The target is a bacterial YHS domain-containing protein.

Target sequence: MAFVQGPEIWLNQLGVSVPCVVKTDRPAMLDEAHRVFINYETYYLADAEALATFRAAPWRFTGKVTDPVSNVRFEPDGDSPRRTHKGRLFYFATAEHAETFAREPGAYATPVVPYAGRM

Starting minibinder sequence: SLNRFYRKLKKRLEKLKRENPNVTIEIRPEGSPYNVTGISITLVSKKYAADAQRVLNKVMRIIEEIMREQ

Co-folded model of the target and the binder:
């Protein structure tokens, strides 16, 4: 029951520590207010300043992400095609993949393979 | 008590550690050996902070899977 509402519920019940993806010498705040979704992944930030920095240019901090259409991992940059679906940002390796996503975002926005299987 | 949950999680995290050598994964039980009352997990990467956060996402899915089994 609690595990269907979001990942932060477990983090609040466990003592989990991970660095902020922007301010890497500081711990991330592990709650909904400090969370950003990019390409099937969540990223946690330390504070409002780190959030703003991350949102301005997420590609600078995410490393490789999974193209939702091809399932190939790639490193996004400032020119990478991108789409937003239900407030979540997705980067694509090619403009063709961004177009494919845009025709049916619901088909690609949720991964069909669990994260454990996406190594 | 979280004893059974801790044992399952620790076992699953050993595989995750082998698969992600660039991320240090530490898991520590709190309480006593007979009554685990909390679990601490620390994730650190020296090269890309995003790698530690990606591993966190995998840890979250593992926790979800264990909870579904119970």
């Amino acid at each position: 029951m609690a595990f269907v509402q979001g990942p932060e519920i477990w983090l609040n019940q466990l003592g989990v520590s991970v660095p902020c993806v922007v301010k890497t010498d500081r711990p991330a705040m592990l709650d909904e207010a400090h969370r950003v979704f990019i390409n099937y992944e969540t990223y946690y930030l330390a504070d409002a300043e780190a959030l703003a920095t991350f949102r301005a240019a997420p590609w600078r901090f995410t490393g490789k992400v999974t193209d939702p259409v091809s399932n190939v991992r790639f490193e996004p940059d400032g020119d990478s095609p991108r789409r937003t679906h239900k407030g979540r940002l997705f980067y694509f390796a090619t403009a063709e993949h961004a177009e494919t996503f845009a025709r049916e975002p619901g088909a690609y926005a949720t991964p069909v393979v669990p994260y454990a299987g996406r190594m | 008590s979280l004893n059974r949950f801790y044992r399952k999680l620790k076992k699953r995290l050993e595989k995750l550690k082998r698969e992600n050598p660039n991320v240090t994964i530490e898991i520590r039980p709190e309480g006593s050996p007979y009554n685990v009352t909390g679990i601490s997990i620390t994730l650190v990467s020296k090269k890309y902070a995003a790698d530690a956060q990606r591993v966190l996402n995998k840890v979250m899915r593992i926790i979800e899977e264990i909870m579904r089994e119970q």

All structures and binding effects described here are computed predictions, not measurements.

## Mutant 1: E19W and A50T

With E19W and A50T, the modelled complex seems more loosely bound than with the starting design, our first incumbent. In binder helix 1, E19 rests against target M119, whereas tryptophan finds no lasting partner. In helix 2, threonine keeps A50's contact with target T62 and adds target V21, but binder Q53 loses its packing against target Y43. Either loss could matter, and neither mutation is kept.

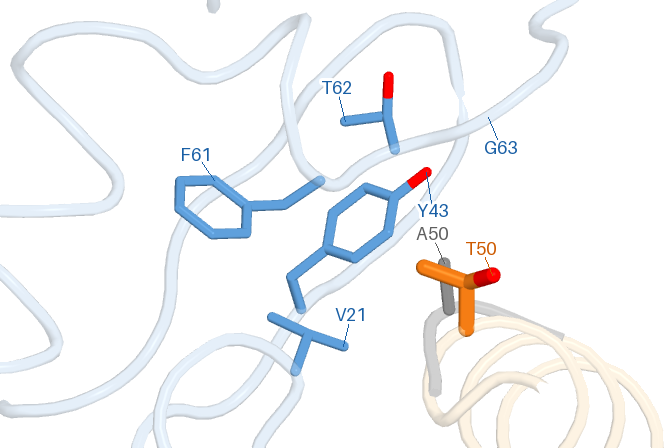
A50T beside target V21, Y43 and T62, with the old side chain gray, the new one orange and target residues blue. Here and below, any dashes link polar atoms that lie close in one sampled model; only those that persist from model to model count as bonds in the text.

## Mutant 2: I39L and A52D

Predicted affinity for the I39L/A52D mutant goes down sharply. In the incumbent, I39 on strand 2 lies against target L14, and A52 in helix 2 grazes target V18 and P19. The mutant cannot be placed reliably and is dropped. A carboxylate beside those nonpolar residues is plausibly costly, though leucine's different branching may contribute.

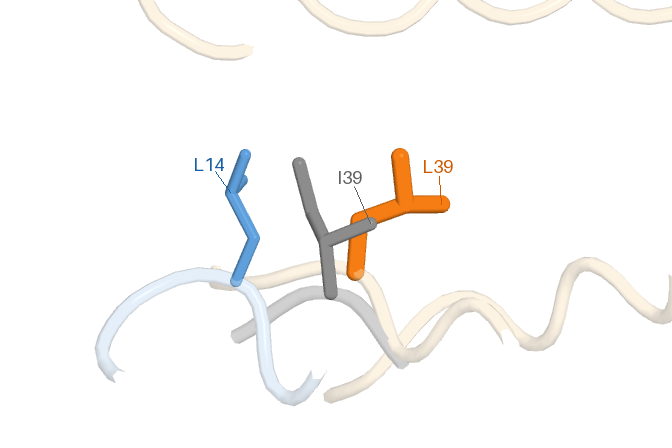
I39L beside target L14.

## Mutant 3: S45P and N57Q

S45P and N57Q are evaluated for their effect on binding, and the prediction is strongly favorable. On binder strand 2, S45 has no stable partner, while proline packs against target P19. In helix 2, glutamine retains N57's packing and hydrogen bond to the backbone at target T42, but gives up the hydrogen bond to target E41.

Proline may help by adding nonpolar contact and stiffening the backbone, although the two effects are not separated. This mutant becomes the incumbent.

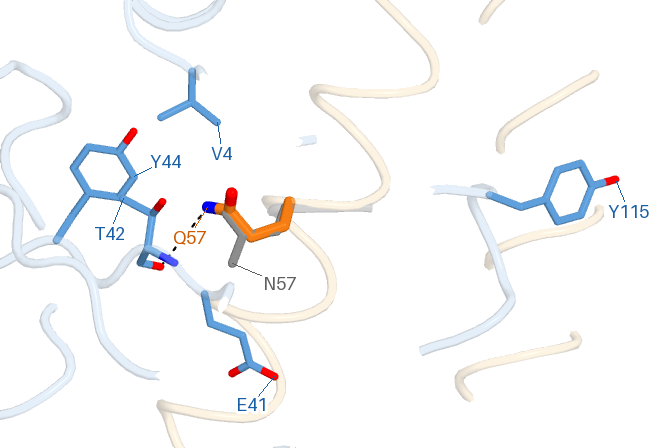
N57Q with target E41, T42, Y44 and Y115.

## Mutant 4: I41E and Q53F

Should I41E and Q53F be made, recognition of the target is expected to deteriorate severely. Binder I41, on strand 2, forms backbone hydrogen bonds with target G15 and S17 and leans on V16. Binder Q53, in helix 2, hydrogen-bonds to the backbone of target P19 and Y44 while nestling among V21, Y43 and Y44.

No trustworthy arrangement emerges for the mutant. Glutamate probably suits the valine contact poorly, and a phenylalanine ring cannot replace glutamine's hydrogen bonds. The incumbent stays.

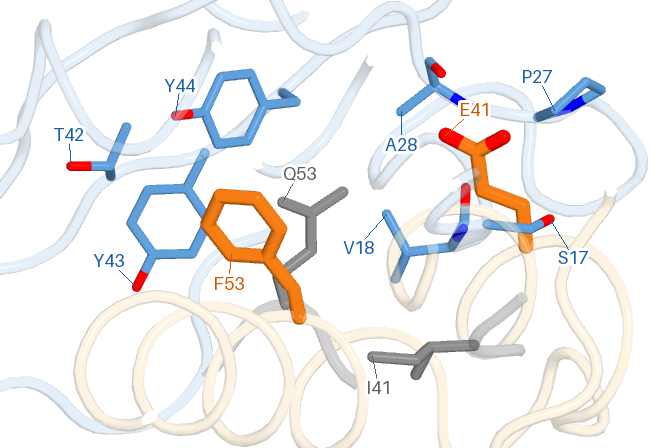
Q53F and I41E laid onto the earlier pose, with target S17, V18, Y43 and Y44.

## Mutant 5: V44T and I66L

In the V44T/I66L mutant, predicted recognition of the target is improved over the incumbent. Neither binder position, 44 on strand 2 or 66 in helix 2, touches the target consistently before or after, so the contacts do not explain the gain. Both mutations are carried forward.

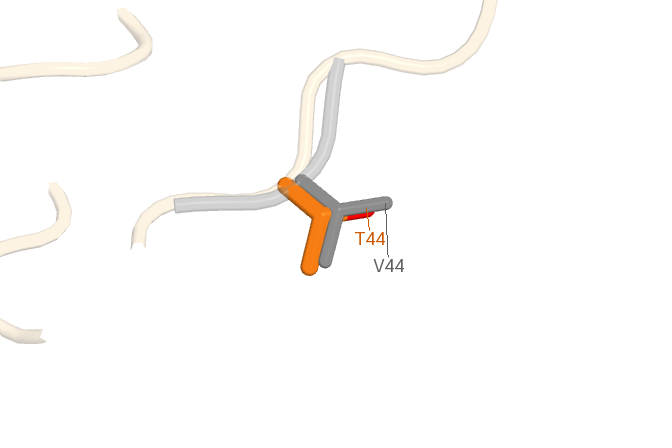
V44T, with no target residue near enough to draw.

## Mutant 6: M60K and R68A

With M60K and R68A, both in helix 2, the modelled complex seems about as tightly bound. Lysine preserves M60's packing against target P7 and L11, presumably through its methylene chain. Alanine removes R68's faint contact with target F3, and binder R54 loses its packing with target E41 and hydrogen bond to target Y43. The incumbent is retained.

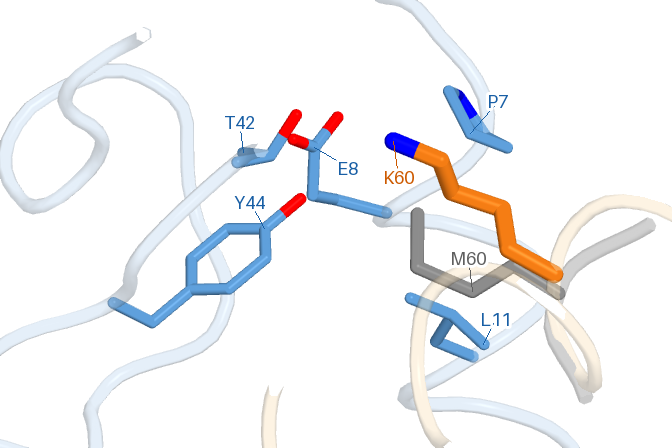
M60K with target P7, E8 and L11.

## Mutant 7: N22D and M60K

Predicted affinity for the N22D/M60K mutant stays about the same. Binder loop position 22 has no regular target partner in either form, and K60 touches target L11 but not P7. Binder R54 loses its salt bridge to target E41 and its hydrogen bonds to target Y43 and the T62 backbone, suggesting that these bring little net benefit. Neither mutation is adopted.

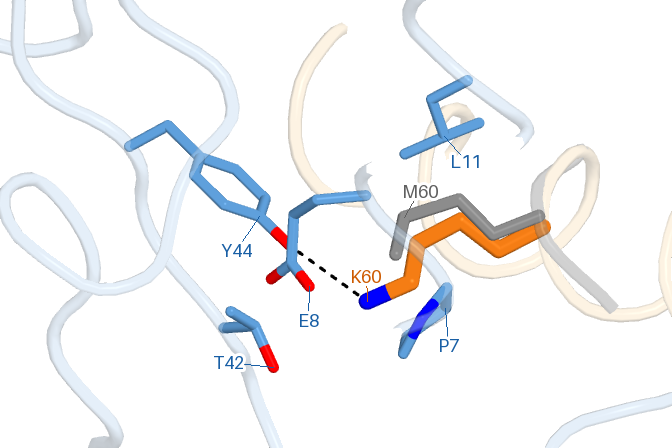
M60K near target P7, L11 and Y44.

## Mutant 8: Y48S and M60K

Y48S and M60K are assessed together, and the computed effect on binding is roughly neutral. Neither tyrosine nor serine at binder loop position 48 engages the target steadily. K60 packs against target P7 and L11 as methionine does, while binder R54 loses its hydrogen bond to the backbone of target K64. The incumbent stands.

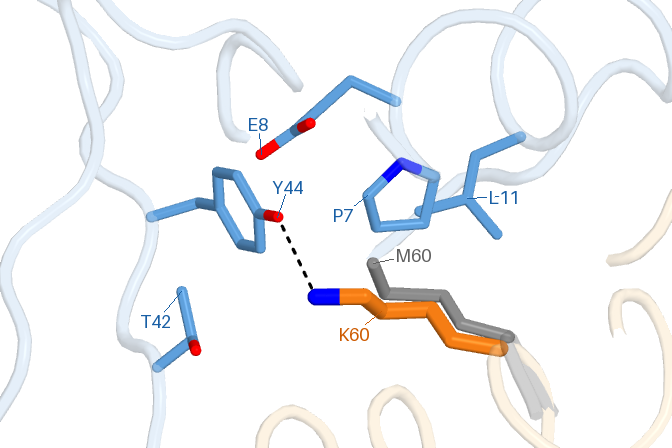
M60K alongside target P7, L11 and T42.

## Mutant 9: P29G and M60K

Should P29G and M60K be made, recognition is predicted to continue essentially unaltered. Position 29, on binder strand 1, makes no persistent target contact either way. K60 keeps target P7 but not L11, and binder R54 stops packing against target E41. Across these pairings, lysine at 60 looks tolerated without being useful. The incumbent remains, with M60.

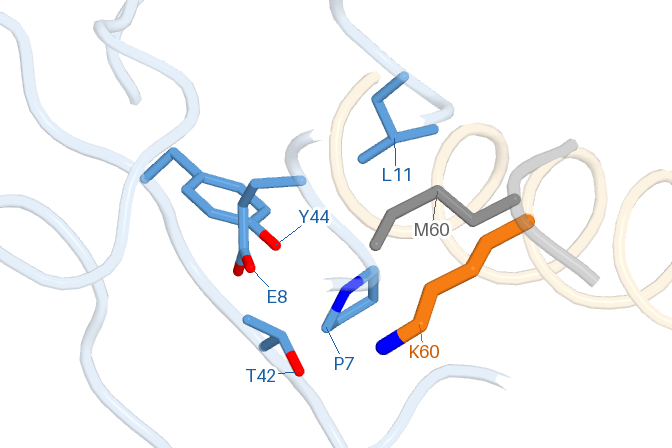
M60K among target P7, E8, L11, T42 and Y44.

## Mutant 10: L43D and E64K

In the L43D/E64K mutant, predicted recognition is far poorer than in the incumbent. Binder L43, on strand 2, pairs its backbone with target S17 and packs against V18; aspartate does neither. In helix 2, E64K trades a glancing contact with target F3 for one with W10.

The binder also shifts: its I39 leaves target L14 for V16 and S17, and its I41 loses the backbone bond to target G15. Aspartate's low strand propensity may disturb the pairing, though E64K could share the cost. Both are discarded.

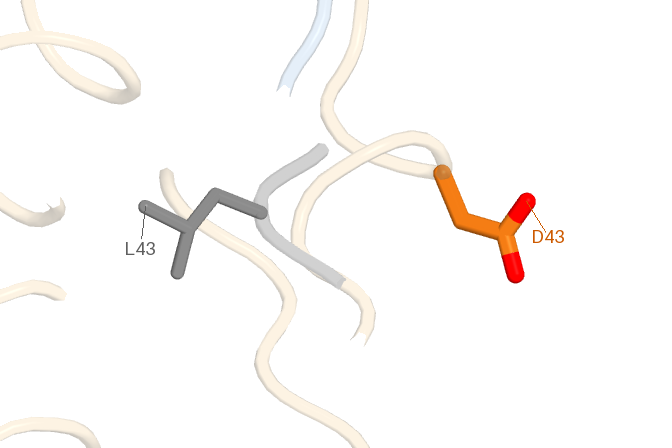
L43D with the old binder laid onto the new pose and no target residue close enough to draw.

## Mutant 11: T42Q and L43R

With T42Q and L43R, both on strand 2, the computed complex seems more loosely bound. Glutamine brushes target S17, as T42 does, and also P19. Arginine loses leucine's contacts with target S17 and V18. The binder slides again, its I39 moving to target V16 and S17 while its L56 reaches target V18. Leucine at 43 therefore appears to help set the strand's alignment. The incumbent is unchanged.

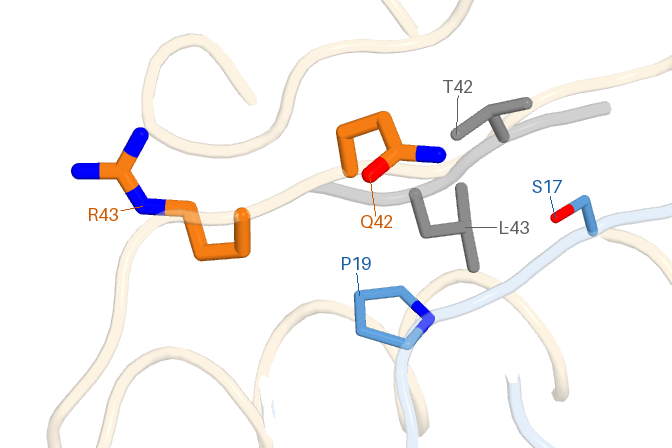
L43R and T42Q near target S17 and P19, with the old binder laid onto the new pose.

## Mutant 12: P45L and M67I

Predicted affinity for the P45L/M67I mutant falls steeply. Leucine at binder position 45 only skims target P19, where proline packs. In helix 2, isoleucine maintains M67's contact with target W10. Elsewhere, binder F5 leaves target L14, and binder R54 loses contacts with target E41 and Y43. Removing proline is the likelier cause, but a β-branched residue in the helix may also hurt. Neither is kept.

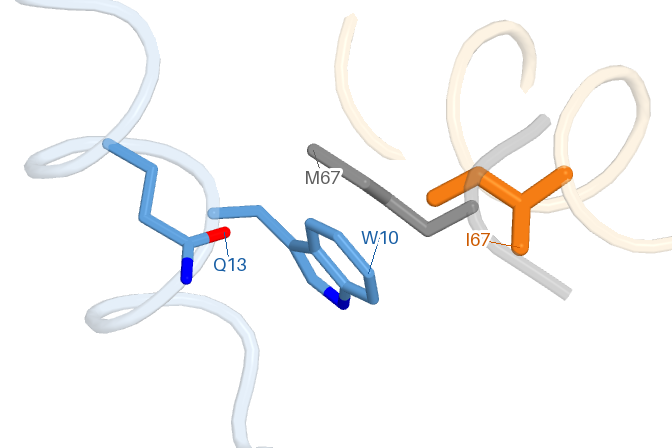
M67I beside target W10 and Q13.

## Mutant 13: R54Y and R68M

R54Y and R68M, both in helix 2, are evaluated for binding, and the computed call is favorable. Binder R54 forms a salt bridge with target E41 and hydrogen bonds to target Y43 and the T62 and K64 backbones, but sits near the target's positive R73. Tyrosine gives up that network and packs against R73, plausibly relieving repulsion.

Meanwhile, R68M removes a light touch on target F3, and binder Q53 exchanges target Y43 for V18. Neither mutation is isolated, and both enter the incumbent.

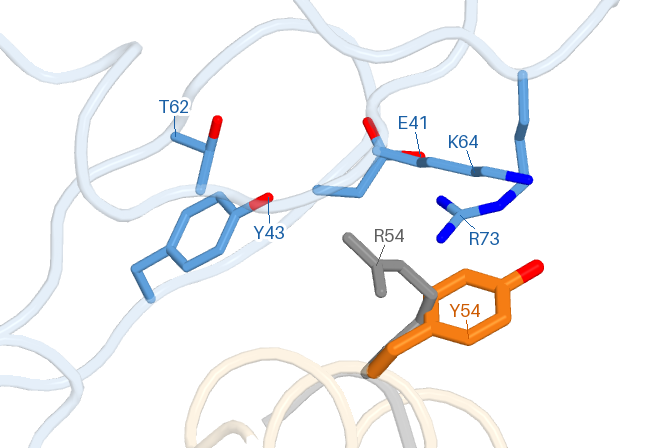
R54Y with target E41, Y43, T62, K64 and R73.

## Mutant 14: P45L and L56M

Should P45L and L56M be made, recognition is expected to deteriorate greatly. In the incumbent, P45 meets target P19, and L56 in helix 2 sits against target L11 and Y44. The mutant has no dependable placement, so its contacts are unknown. Another large decline with P45L points toward the proline's importance, although flexible methionine may also fit less well than leucine. The incumbent holds.

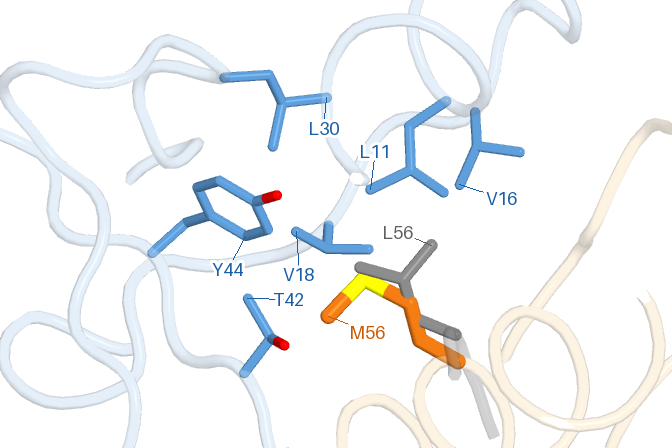
L56M among target L11, V16, V18 and Y44.

## Mutant 15: L43G and Q53E

In the L43G/Q53E mutant, modelled recognition is much poorer than in the incumbent. Glycine loses L43's contacts with target S17 and V18. Glutamate keeps Q53's hydrogen bond to the backbone of target Y44 but not P19, perhaps because a carboxylate lacks the amide's donor. The binder repositions, with its L9, V36 and G38 replacing F5 and I39 at target L14. Both mutations are rejected.

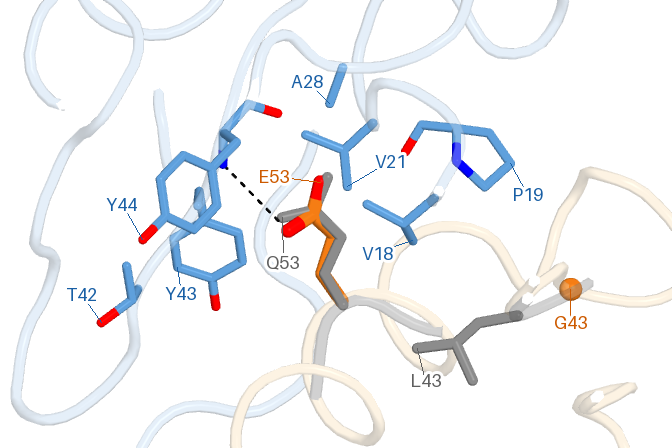
Q53E and L43G with target V18, P19, V21 and Y44.

## Mutant 16: L43K and I63V

With L43K and I63V, the predicted complex seems about as tightly bound. In helix 2, valine preserves I63's packing against target W10 and L14. Lysine loses L43's hold on target S17 and V18, and binder I41 parts from target G15 and V16. At target L14, binder F5 departs while L9, V36 and G38 arrive, possibly compensating. Losing L43's contacts is thus not always costly, but the incumbent is not displaced.

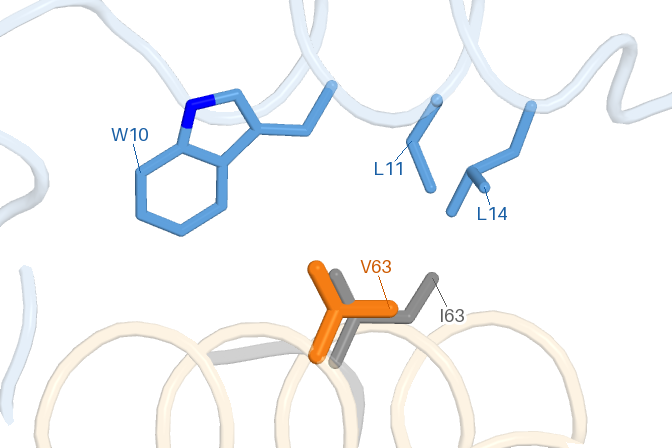
I63V beside target W10, L11 and L14.

## What this target wants

The best design is mutant 13, which carries V44T, S45P, R54Y, N57Q, I66L and R68M. It is predicted to bind far better than the start, with a confidently modelled interface.

Final sequence: SLNRFYRKLKKRLEKLKRENPNVTIEIRPEGSPYNVTGISITLTPKKYAADAQYVLQKVMRIIEELMMEQ

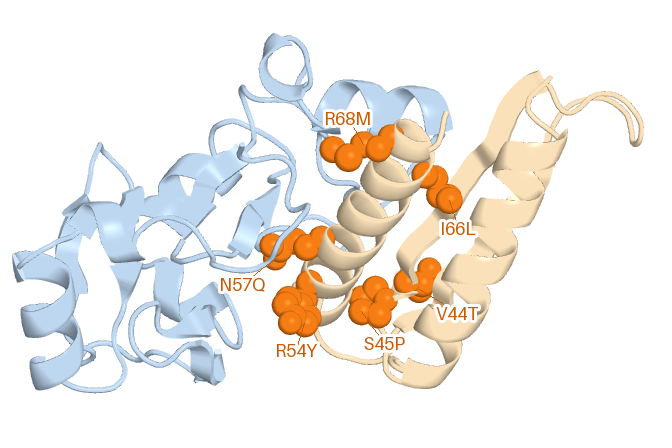
The final complex, with the target pale blue, the binder pale orange and side chains that differ from the start as orange spheres.

The predictions favor a binder strand that pairs with the backbone of target G15 and S17, with nonpolar I39, I41, L43 and P45 covering target L14, V16, V18 and P19, respectively. Alongside it, hydrophobic binder L56, M60, I63 and M67 in helix 2 cover target P7, W10, L11, L14 and Y44. Lysine at 60 and valine at 63 appear tolerated.

On the same helix, the favored designs place amides at 53 and 57 to hydrogen-bond to the target backbone, and the best has an uncharged aromatic at 54 beside target R73.

Because the mutations come in pairs, the warnings are inferences. The predictions argue against acidic residues at binder positions 41, 43, 52 and 53, phenylalanine at 53, and leucine in place of P45. Every replacement tried for binder L43 disrupts the original strand pairing, and only lysine, together with I63V, leaves predicted binding about level.